The target is a DUF11 domain-containing protein from Zavarzinia aquatilis, possibly a single domain of the full protein. Its site is a set of largely hydrophobic strands bordered by proline-rich loops.

Target sequence: MAYVRWLGRAVFVLAMTCASSEMVSTAAAQSGSATGGAEFSVVPPESPVKVTLTAWLVTTDAKGEDVYAPAETARPGDLIEYRVESVNESGKPLKGQVLNLPIPPGTTYVGGSASPAAVQASIDGGKTFAPVPLMREVAKPGGGTEKIQVPVTEYRALRWVVGIQAPGQRAHVKARIKVDGASGETP

Starting design, a 66-residue minibinder with two helices: MSREERRENMRMTLAMIAYYLQMQELYQNRENMSPERRERARRVMEELRREYERKMREWEEAWRRA

Backbone model:
């Protein structure tokens, strides 16, 4: 019973990607209605945590201030800010909570854009994470090693550690990506 | 690129992130569910995984053609 009802809502999410007419209006509204608000509700039927994803196109006004609009399209060079909110709706404290944000193919993480700044990143598809900035050891000319920062172009996922999330507690995270230019269209 | 193609690419990107977030939320909270709810979540996660993998392949192919 609950699975069938949630399968219907999961089908709404799946229909956003499959263009089913019965499901597409809700799904299209979520991603296509990014125009009326860059909000995309991620509500897994079985999860005790409600997650909301929103996407914003970031531009600059004449005064140098950031201006946000719903991300309807993405062009090479566009700056997109993803915002994720989680809410513990279970009525009890939840431990070990994290929020992951994959970095979409064809985009590059904007270094320093994560908020909260205490963030982890992965270069191996989310198998391992370490605090940003990621570091790598390389050989020095003349011997020995040194640590250098891993280029943010190699980052493929972000993770924030929320930890214990009290009943009703919200967590807010955000990060920016830049849509790759012509080079992001590689085979 | 047409405006419609760029709009569709944005929709696919948001859908992929949403699938990933749903799978992650169900996984990290699996021990906070009853056995019956956990089994239902497991089935939902498997369906979401298949769709995520399919959309990732479609996304990669679309970028190669663009």
């Amino acid at each position: 019973m609950a699975y069938v009802r949630w399968l219907g809502r999961a089908v709404f999410v799946l229909a956003m990607t499959c263009a089913s007419s019965e499901m597409v209006s809700t799904a299209a509204a979520q991603s296509g209605s990014a125009t009326g608000g860059a909000e995309f509700s991620v509500v897994p039927p079985e999860s005790p945590v409600k997650v909301t994803l929103t996407a914003w196109l970031v531009t600059t006004d004449a005064k140098g201030e950031d201006v946000y609009a719903p991300a309807e399209t993405a062009r090479p060079g566009d700056l997109i800010e993803y915002r994720v909110e989680s809410v513990n709706e279970s009525g009890k404290p939840l431990k070990g909570q994290v929020l992951n944000l994959p970095i979409p193919p064809g985009t590059t993480y904007v270094g320093g854009s994560a908020s909260p700044a205490a963030v982890q990143a992965s270069i191996d598809g989310g198998k391992t994470f370490a605090p940003v900035p990621l570091m790598r050891e390389v050989a020095k000319p003349g011997g020995g090693t040194e640590k250098i920062q891993v280029p943010v172009t190699e980052y493929r996922a972000l993770r924030w550690v929320v930890g214990i999330q009290a009943p009703g507690q919200r967590a807010h995270v955000k990060a920016r990506i830049k849509v790759d230019g012509a080079s992001g269209e590689t085979p | 690129m047409s405006r419609e193609e760029r709009r569709e690419n944005m929709r696919m990107t948001l859908a992929m992130i949403a699938y990933y977030l749903q799978m992650q939320e169900l996984y990290q909270n699996r021990e906070n569910m009853s056995p019956e709810r956990r089994e239902r979540a497991r089935r939902v996660m498997e369906e979401l995984r298949r769709e995520y993998e399919r959309k990732m392949r479609e996304w990669e192919e679309a970028w190669r053609r663009a």

Initially, binder helix 1 lies across target Val51, Leu53, Tyr82 and Pro102, with its N-terminal end near target Arg75, while helix 2 reaches target Glu46 and Pro105. All structures are computer models, and every effect on binding is predicted from them rather than measured. Each mutant is compared with the reference, the best design so far.

## Mutant 1: A15E

A15E leaves predicted binding about the same and is set aside. Binder Ala15, in helix 1, has no stable target contact, and the longer glutamate only grazes target Val11.

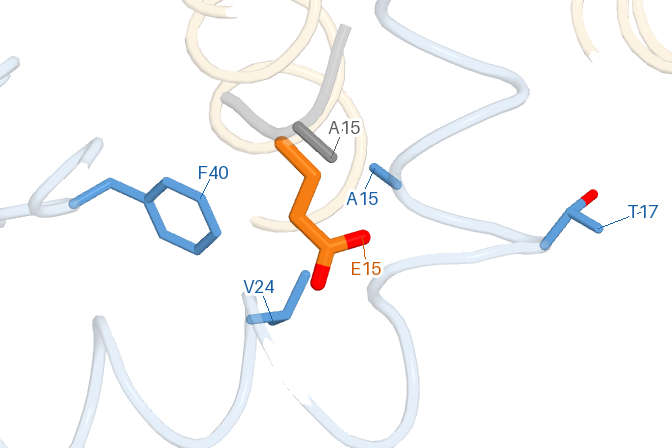
A15E, with the old side chain in gray, the new one in orange, and target Ala15, Thr17, Val24 and Phe40 in blue. Only one of the repeated predictions is pictured each time, with dashes for its possible hydrogen bonds; the text counts only contacts that most of the models share.

## Mutant 2: N9L

N9L is predicted to bind more tightly and becomes the reference. Neither asparagine nor leucine at this helix 1 position holds a target contact, so direct interactions do not explain the gain. Leucine favors helices more than asparagine does and may act indirectly: the binder shifts, bringing its Met16 against target Pro105 and its Tyr19 against target Val11.

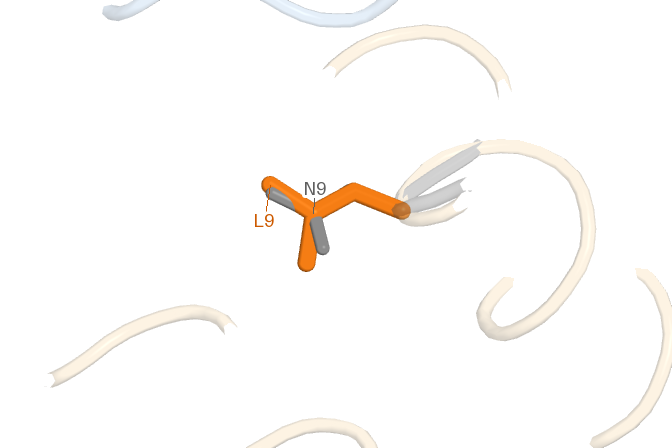
N9L, with no target residue near enough to draw.

## Mutant 3: R3E/M12L/I17L

With R3E/M12L/I17L the modelled interface improves, and all three helix 1 substitutions are carried forward. Binder Leu17 sits against target Leu53, Tyr82, Pro102 and Pro104, as isoleucine did, and position 12 stays off the interface. Binder Glu3 lightly touches target Arg75, where a negative charge should be more welcome than a positive one. Either charge or hydrophobic fit could contribute, but neither is isolated.

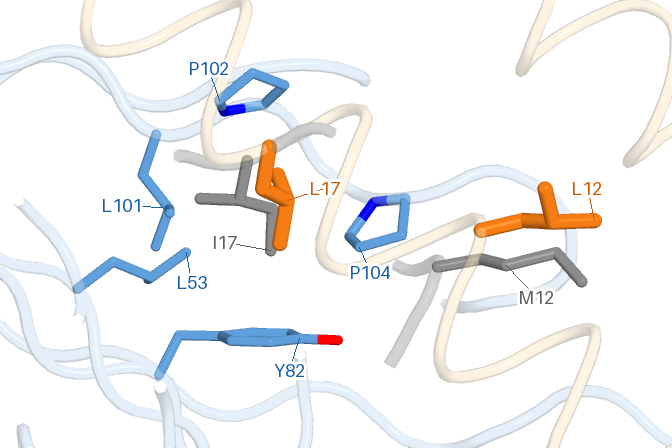
I17L and M12L, with target Leu53, Tyr82, Leu101, Pro102 and Pro104.

## Mutant 4: M16R

M16R is predicted to bind more weakly and is dropped. In helix 1, binder Met16 rests on target Pro105, whereas arginine finds no lasting partner. The likely cost is a nonpolar contact exchanged for a charge that the target does not engage.

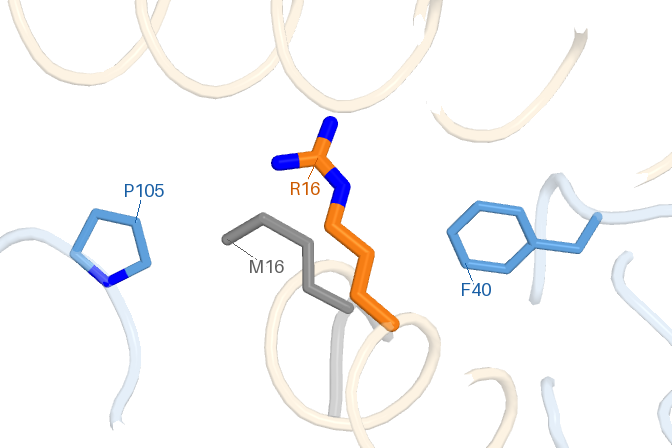
M16R, with target Phe40 and Pro105.

## Mutant 5: L26F

The modelled interface deteriorates sharply with L26F, so leucine stays. Late in helix 1, binder Leu26 contacts target Ser47, while phenylalanine also reaches target Pro45 and Glu46. However, the binder moves, its Gln24 loses a hydrogen bond to target Asn100, and its Asn32 leaves target Leu94. The ring may be too bulky to fit beside this loop without displacing the helix.

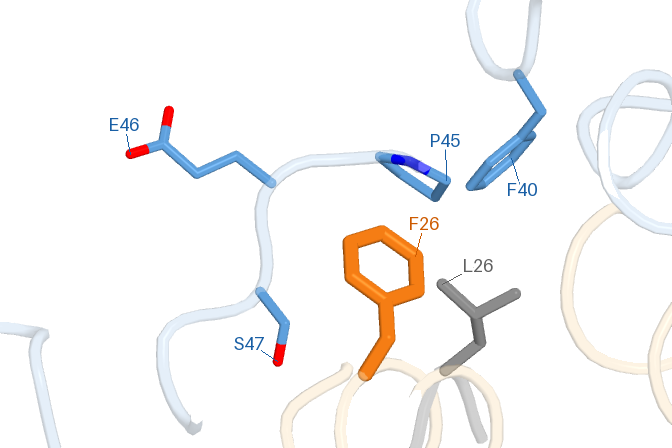
L26F, with target Phe40, Pro45, Glu46 and Ser47.

## Mutant 6: E25V

E25V makes no appreciable difference to predicted binding, and the reference stands. Both side chains at this helix 1 position lie against target Val49 and Val51. Valine looks the more natural partner, but the nonpolar stem of glutamate may already serve as well.

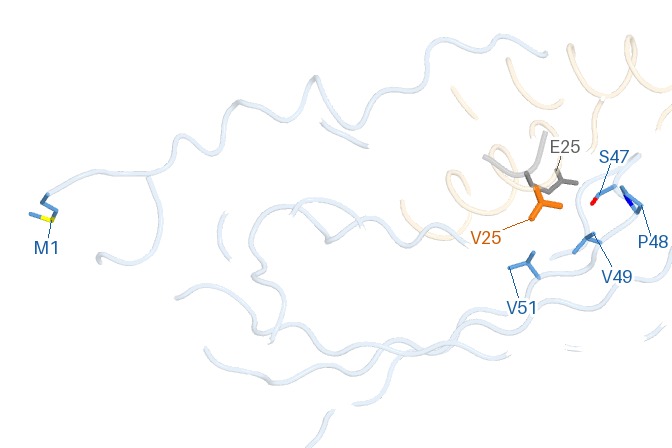
E25V, with target Ser47, Pro48, Val49 and Val51.

## Mutant 7: A15E/E25V/L48F

A15E/E25V/L48F is predicted to bind better and becomes the reference. In helix 2, binder Leu48 had no stable target contact, but Phe48 reaches target Val42 and Pro44. Binder Glu15 leans on target Phe40, where alanine made only glancing contacts elsewhere, and binder Val25 stays on target Val49 and Val51. In the shifted complex, binder Thr13 and Met16 meet target Trp6.

A15E and E25V were each neutral alone, the former in the starting design. This suggests that the added reach of Phe48 matters, although the substitutions may depend on one another.

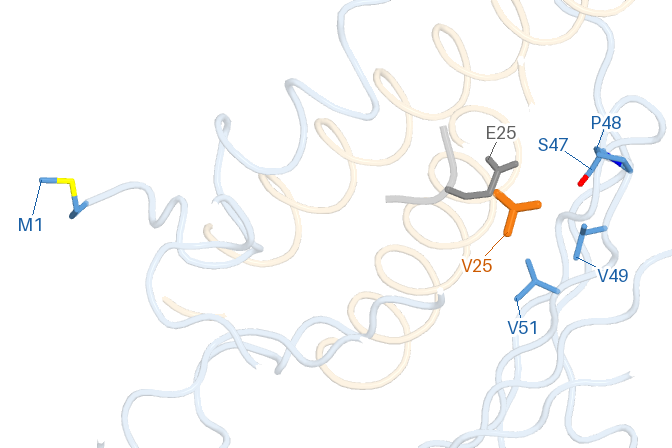
E25V within the triple mutant, with target Ser47, Pro48, Val49 and Val51.

## Mutant 8: R6W/L21V/Y52R

R6W/L21V/Y52R is predicted to bind far worse and is discarded. Binder Arg6, early in helix 1, hydrogen-bonds to the backbone of target Ala74 and lies along Arg75 and Pro76; tryptophan contacts only target Thr73. Shortening binder Leu21 to valine keeps target Val51 but gives up Leu53 and Val84. In helix 2, binder Tyr52 meets target Trp6 and Phe12, and arginine loses that aromatic packing. Any of these losses could contribute.

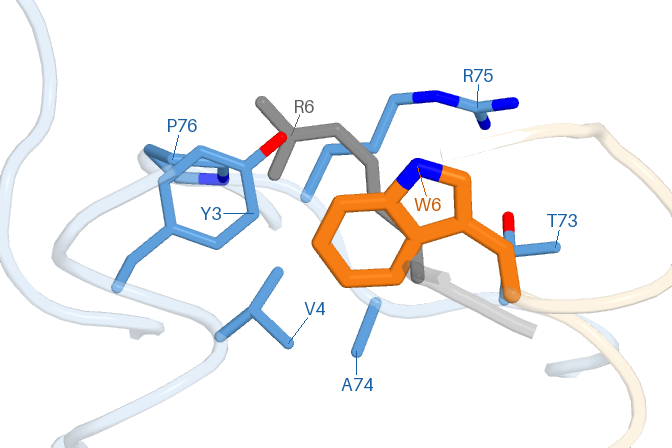
R6W, with target Thr73, Ala74, Arg75 and Pro76.

## Mutant 9: M10A/A18G/V25A

Predicted binding holds level with M10A/A18G/V25A, which is not adopted. Binder Met10 spans target Ala71, Glu72, Thr73, Ile80 and Tyr82, of which alanine retains only Thr73. Further along helix 1, Gly18 loosens contact with target Phe40, and binder Ala25 largely withdraws from target Val49 and Val51. New packing, including binder Leu14 on target Leu53, may compensate, though the contacts do not fully explain this tolerance.

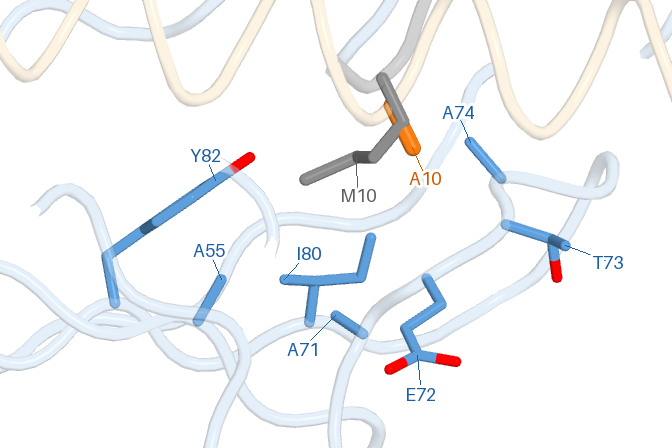
M10A, with target Ala71, Glu72, Thr73, Ile80 and Tyr82.

## Mutant 10: W59Y

W59Y is predicted to bind about as well as the reference, which is retained. Binder Trp59, late in helix 2, touches target Trp6 and Pro105. Tyrosine gives up the former but keeps the proline and hydrogen-bonds to its backbone, apparently an even trade.

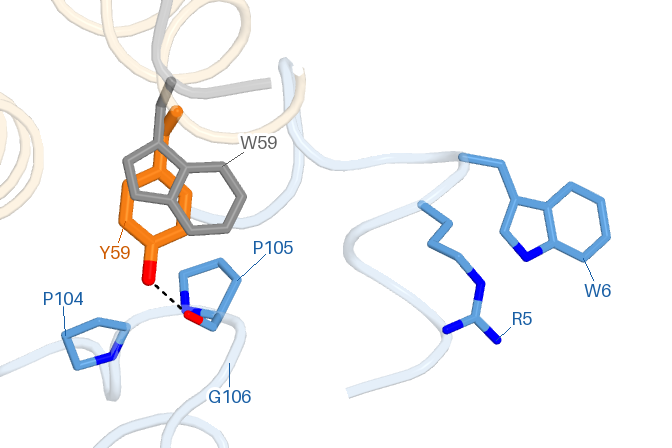
W59Y, with target Arg5, Trp6, Pro104 and Pro105.

## Mutant 11: L17Y/Q28Y/R42L

With L17Y/Q28Y/R42L the modelled interface deteriorates, and none is kept. Binder Tyr17 occupies much the same hydrophobic patch as leucine, adding a hydrogen bond to the backbone of target Pro102 but losing target Trp6. Binder Tyr28 exchanges glutamine's hydrogen bonds to target Gln97 and the Val98 backbone for a bond to target Arg159. In helix 2, Leu42 loses arginine's contact with target Cys18. The new bonds seem not to repay the losses, though no single cause can be assigned.

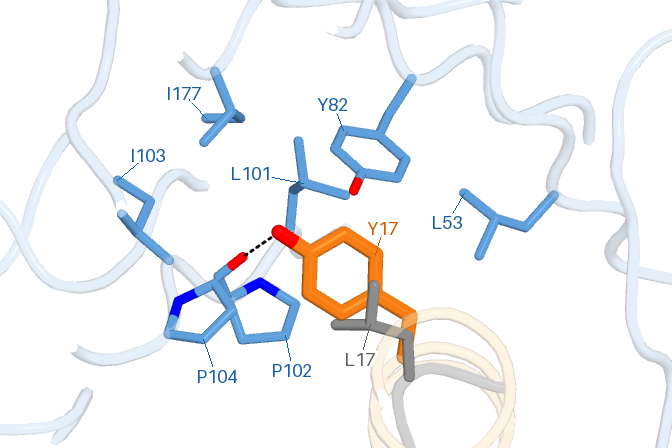
L17Y, with target Leu53, Tyr82, Leu101, Pro102 and Pro104.

## Mutant 12: R43D/R50N/E60R

R43D/R50N/E60R has essentially no effect on predicted binding and is set aside. Binder Arg43 only brushes target Met23 and Val24, binder Arg50 has no stable partner, and binder Glu60 touches target Ala2. None of the replacements engages the target, suggesting that these helix 2 positions are peripheral.

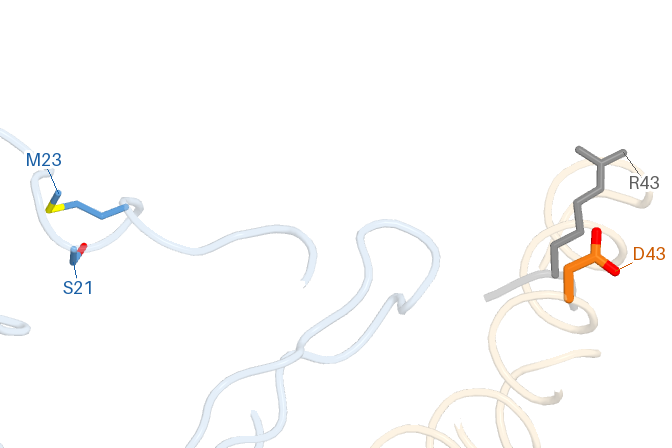
R43D, with target Ser21 and Met23.

## Mutant 13: E3R/M16F/L17I

E3R/M16F/L17I is predicted to bind much more weakly, so the reference stays. The salt bridge from binder Glu3 to target Arg75 gives way to neighboring positive charges. Binder Phe16 loses methionine's contact with target Trp6, and binder Ile17 keeps target Leu53 and Tyr82 but not Trp6 or Pro102. Positions 3 and 17 revert to their starting residues, so the result agrees with mutant 3, again without separating their effects.

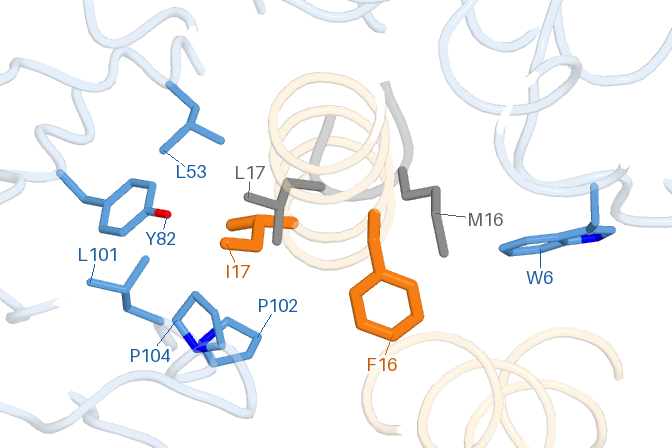
L17I and M16F, with target Trp6, Leu53, Tyr82 and Pro102.

## Mutant 14: E3D/Y19D/R49H

E3D/Y19D/R49H is predicted to bind worse and is dropped. Binder Asp3 preserves the salt bridge to target Arg75, and binder position 49, in helix 2, remains off the interface. Binder Tyr19, midway along helix 1, covers target Phe40 and Val42, while the short, charged aspartate engages neither. That loss is the most plausible cause, although it is not tested alone.

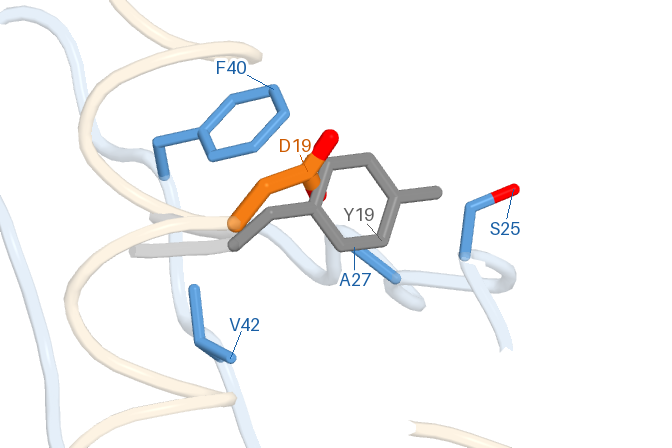
Y19D, with target Ser25, Ala27, Phe40 and Val42.

## Mutant 15: Y27D

The modelled interface is neither better nor worse with Y27D, and tyrosine stays. Binder Tyr27, late in helix 1, only skims target Thr17, and aspartate makes no stable contact. Unlike at position 19, there seems to be little packing to lose.

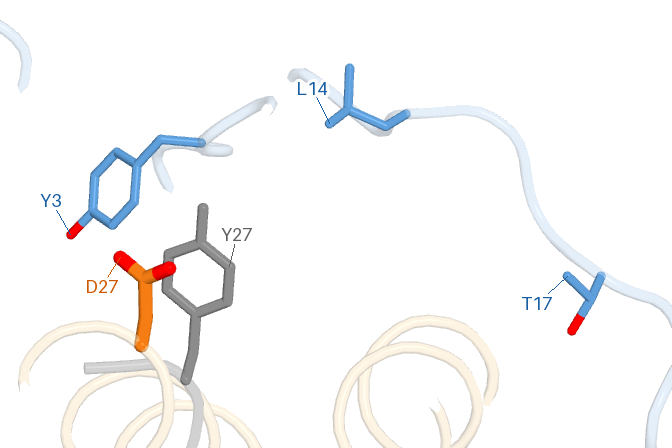
Y27D, with target Tyr3, Leu14 and Thr17.

## Mutant 16: R6L/Y27I/R49G

With R6L/Y27I/R49G the modelled interface deteriorates greatly, and the mutant is discarded. Binder Leu6 touches target Thr73 and Arg75, but its side chain cannot replace arginine's hydrogen bond to target Ala74. As the binder shifts, its Met10 leaves target Ile80 and Tyr82. Binder positions 27 and 49 have little or no target contact before or after, although glycine could destabilize helix 2, so R6L need not be solely responsible.

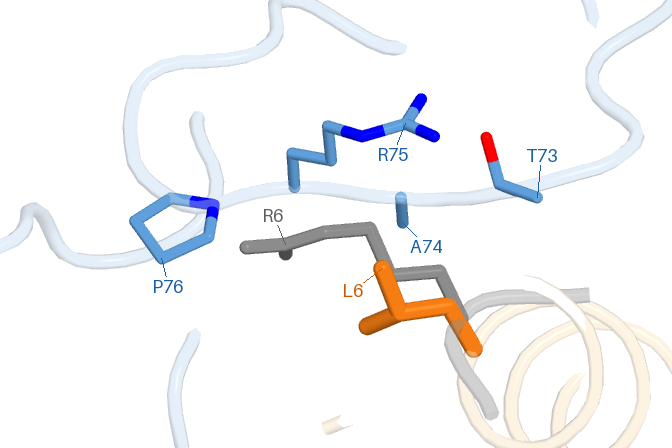
R6L, with target Thr73, Ala74, Arg75 and Pro76.

## The best design and what the target favors

Mutant 7 is the best design overall, carrying R3E/N9L/M12L/A15E/I17L/E25V/L48F. It is predicted to bind far better than the starting design, and its interface is modelled with confidence.

Final sequence: MSEEERRELMRLTLEMLAYYLQMQVLYQNRENMSPERRERARRVMEEFRREYERKMREWEEAWRRA

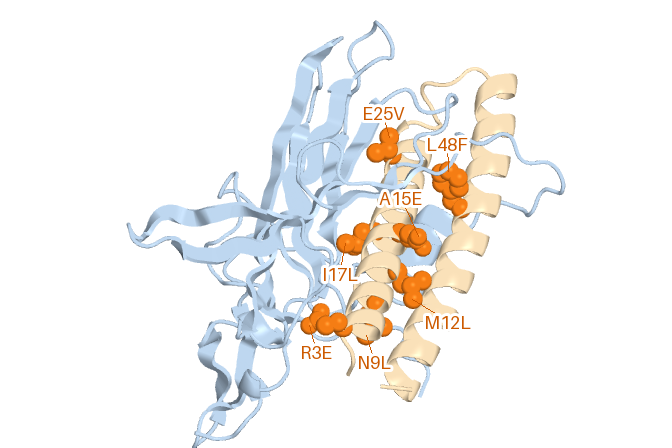
The final complex, with the target in pale blue, the binder in pale orange, and side chains that differ from the start as orange spheres.

The predictions favor a hydrophobic center on binder helix 1: Leu17 and Leu21 on the strands around target Leu53, Tyr19 over target Phe40 and Val42, and methionine rather than arginine at binder position 16. Helix 2 adds aromatic packing, with Phe48 on target Val42 and Pro44 and binder Tyr52 on target Trp6 and Phe12. Away from the interface, leucine is preferred to asparagine at binder position 9.

Around that center, the models favor specific polar partners: an acidic residue at binder position 3 for target Arg75, Arg6 for the target Ala74 backbone, and glutamines at binder positions 24 and 28 for target Asn100, Gln97 and Val98. Many of these preferences are inferred from combined substitutions, and that for Gln24 from contacts alone. Binder positions 10, 18, 25, 27, 43, 50, 59 and 60 each tolerate at least one alternative.

The clearest substitutions to avoid in the predictions are a bulky phenylalanine at binder position 26 and arginine at 16. The combined mutants also argue against a positive charge at 3, replacing Arg6, shortening Leu21, and putting charged residues in place of the tyrosines at 19 and 52.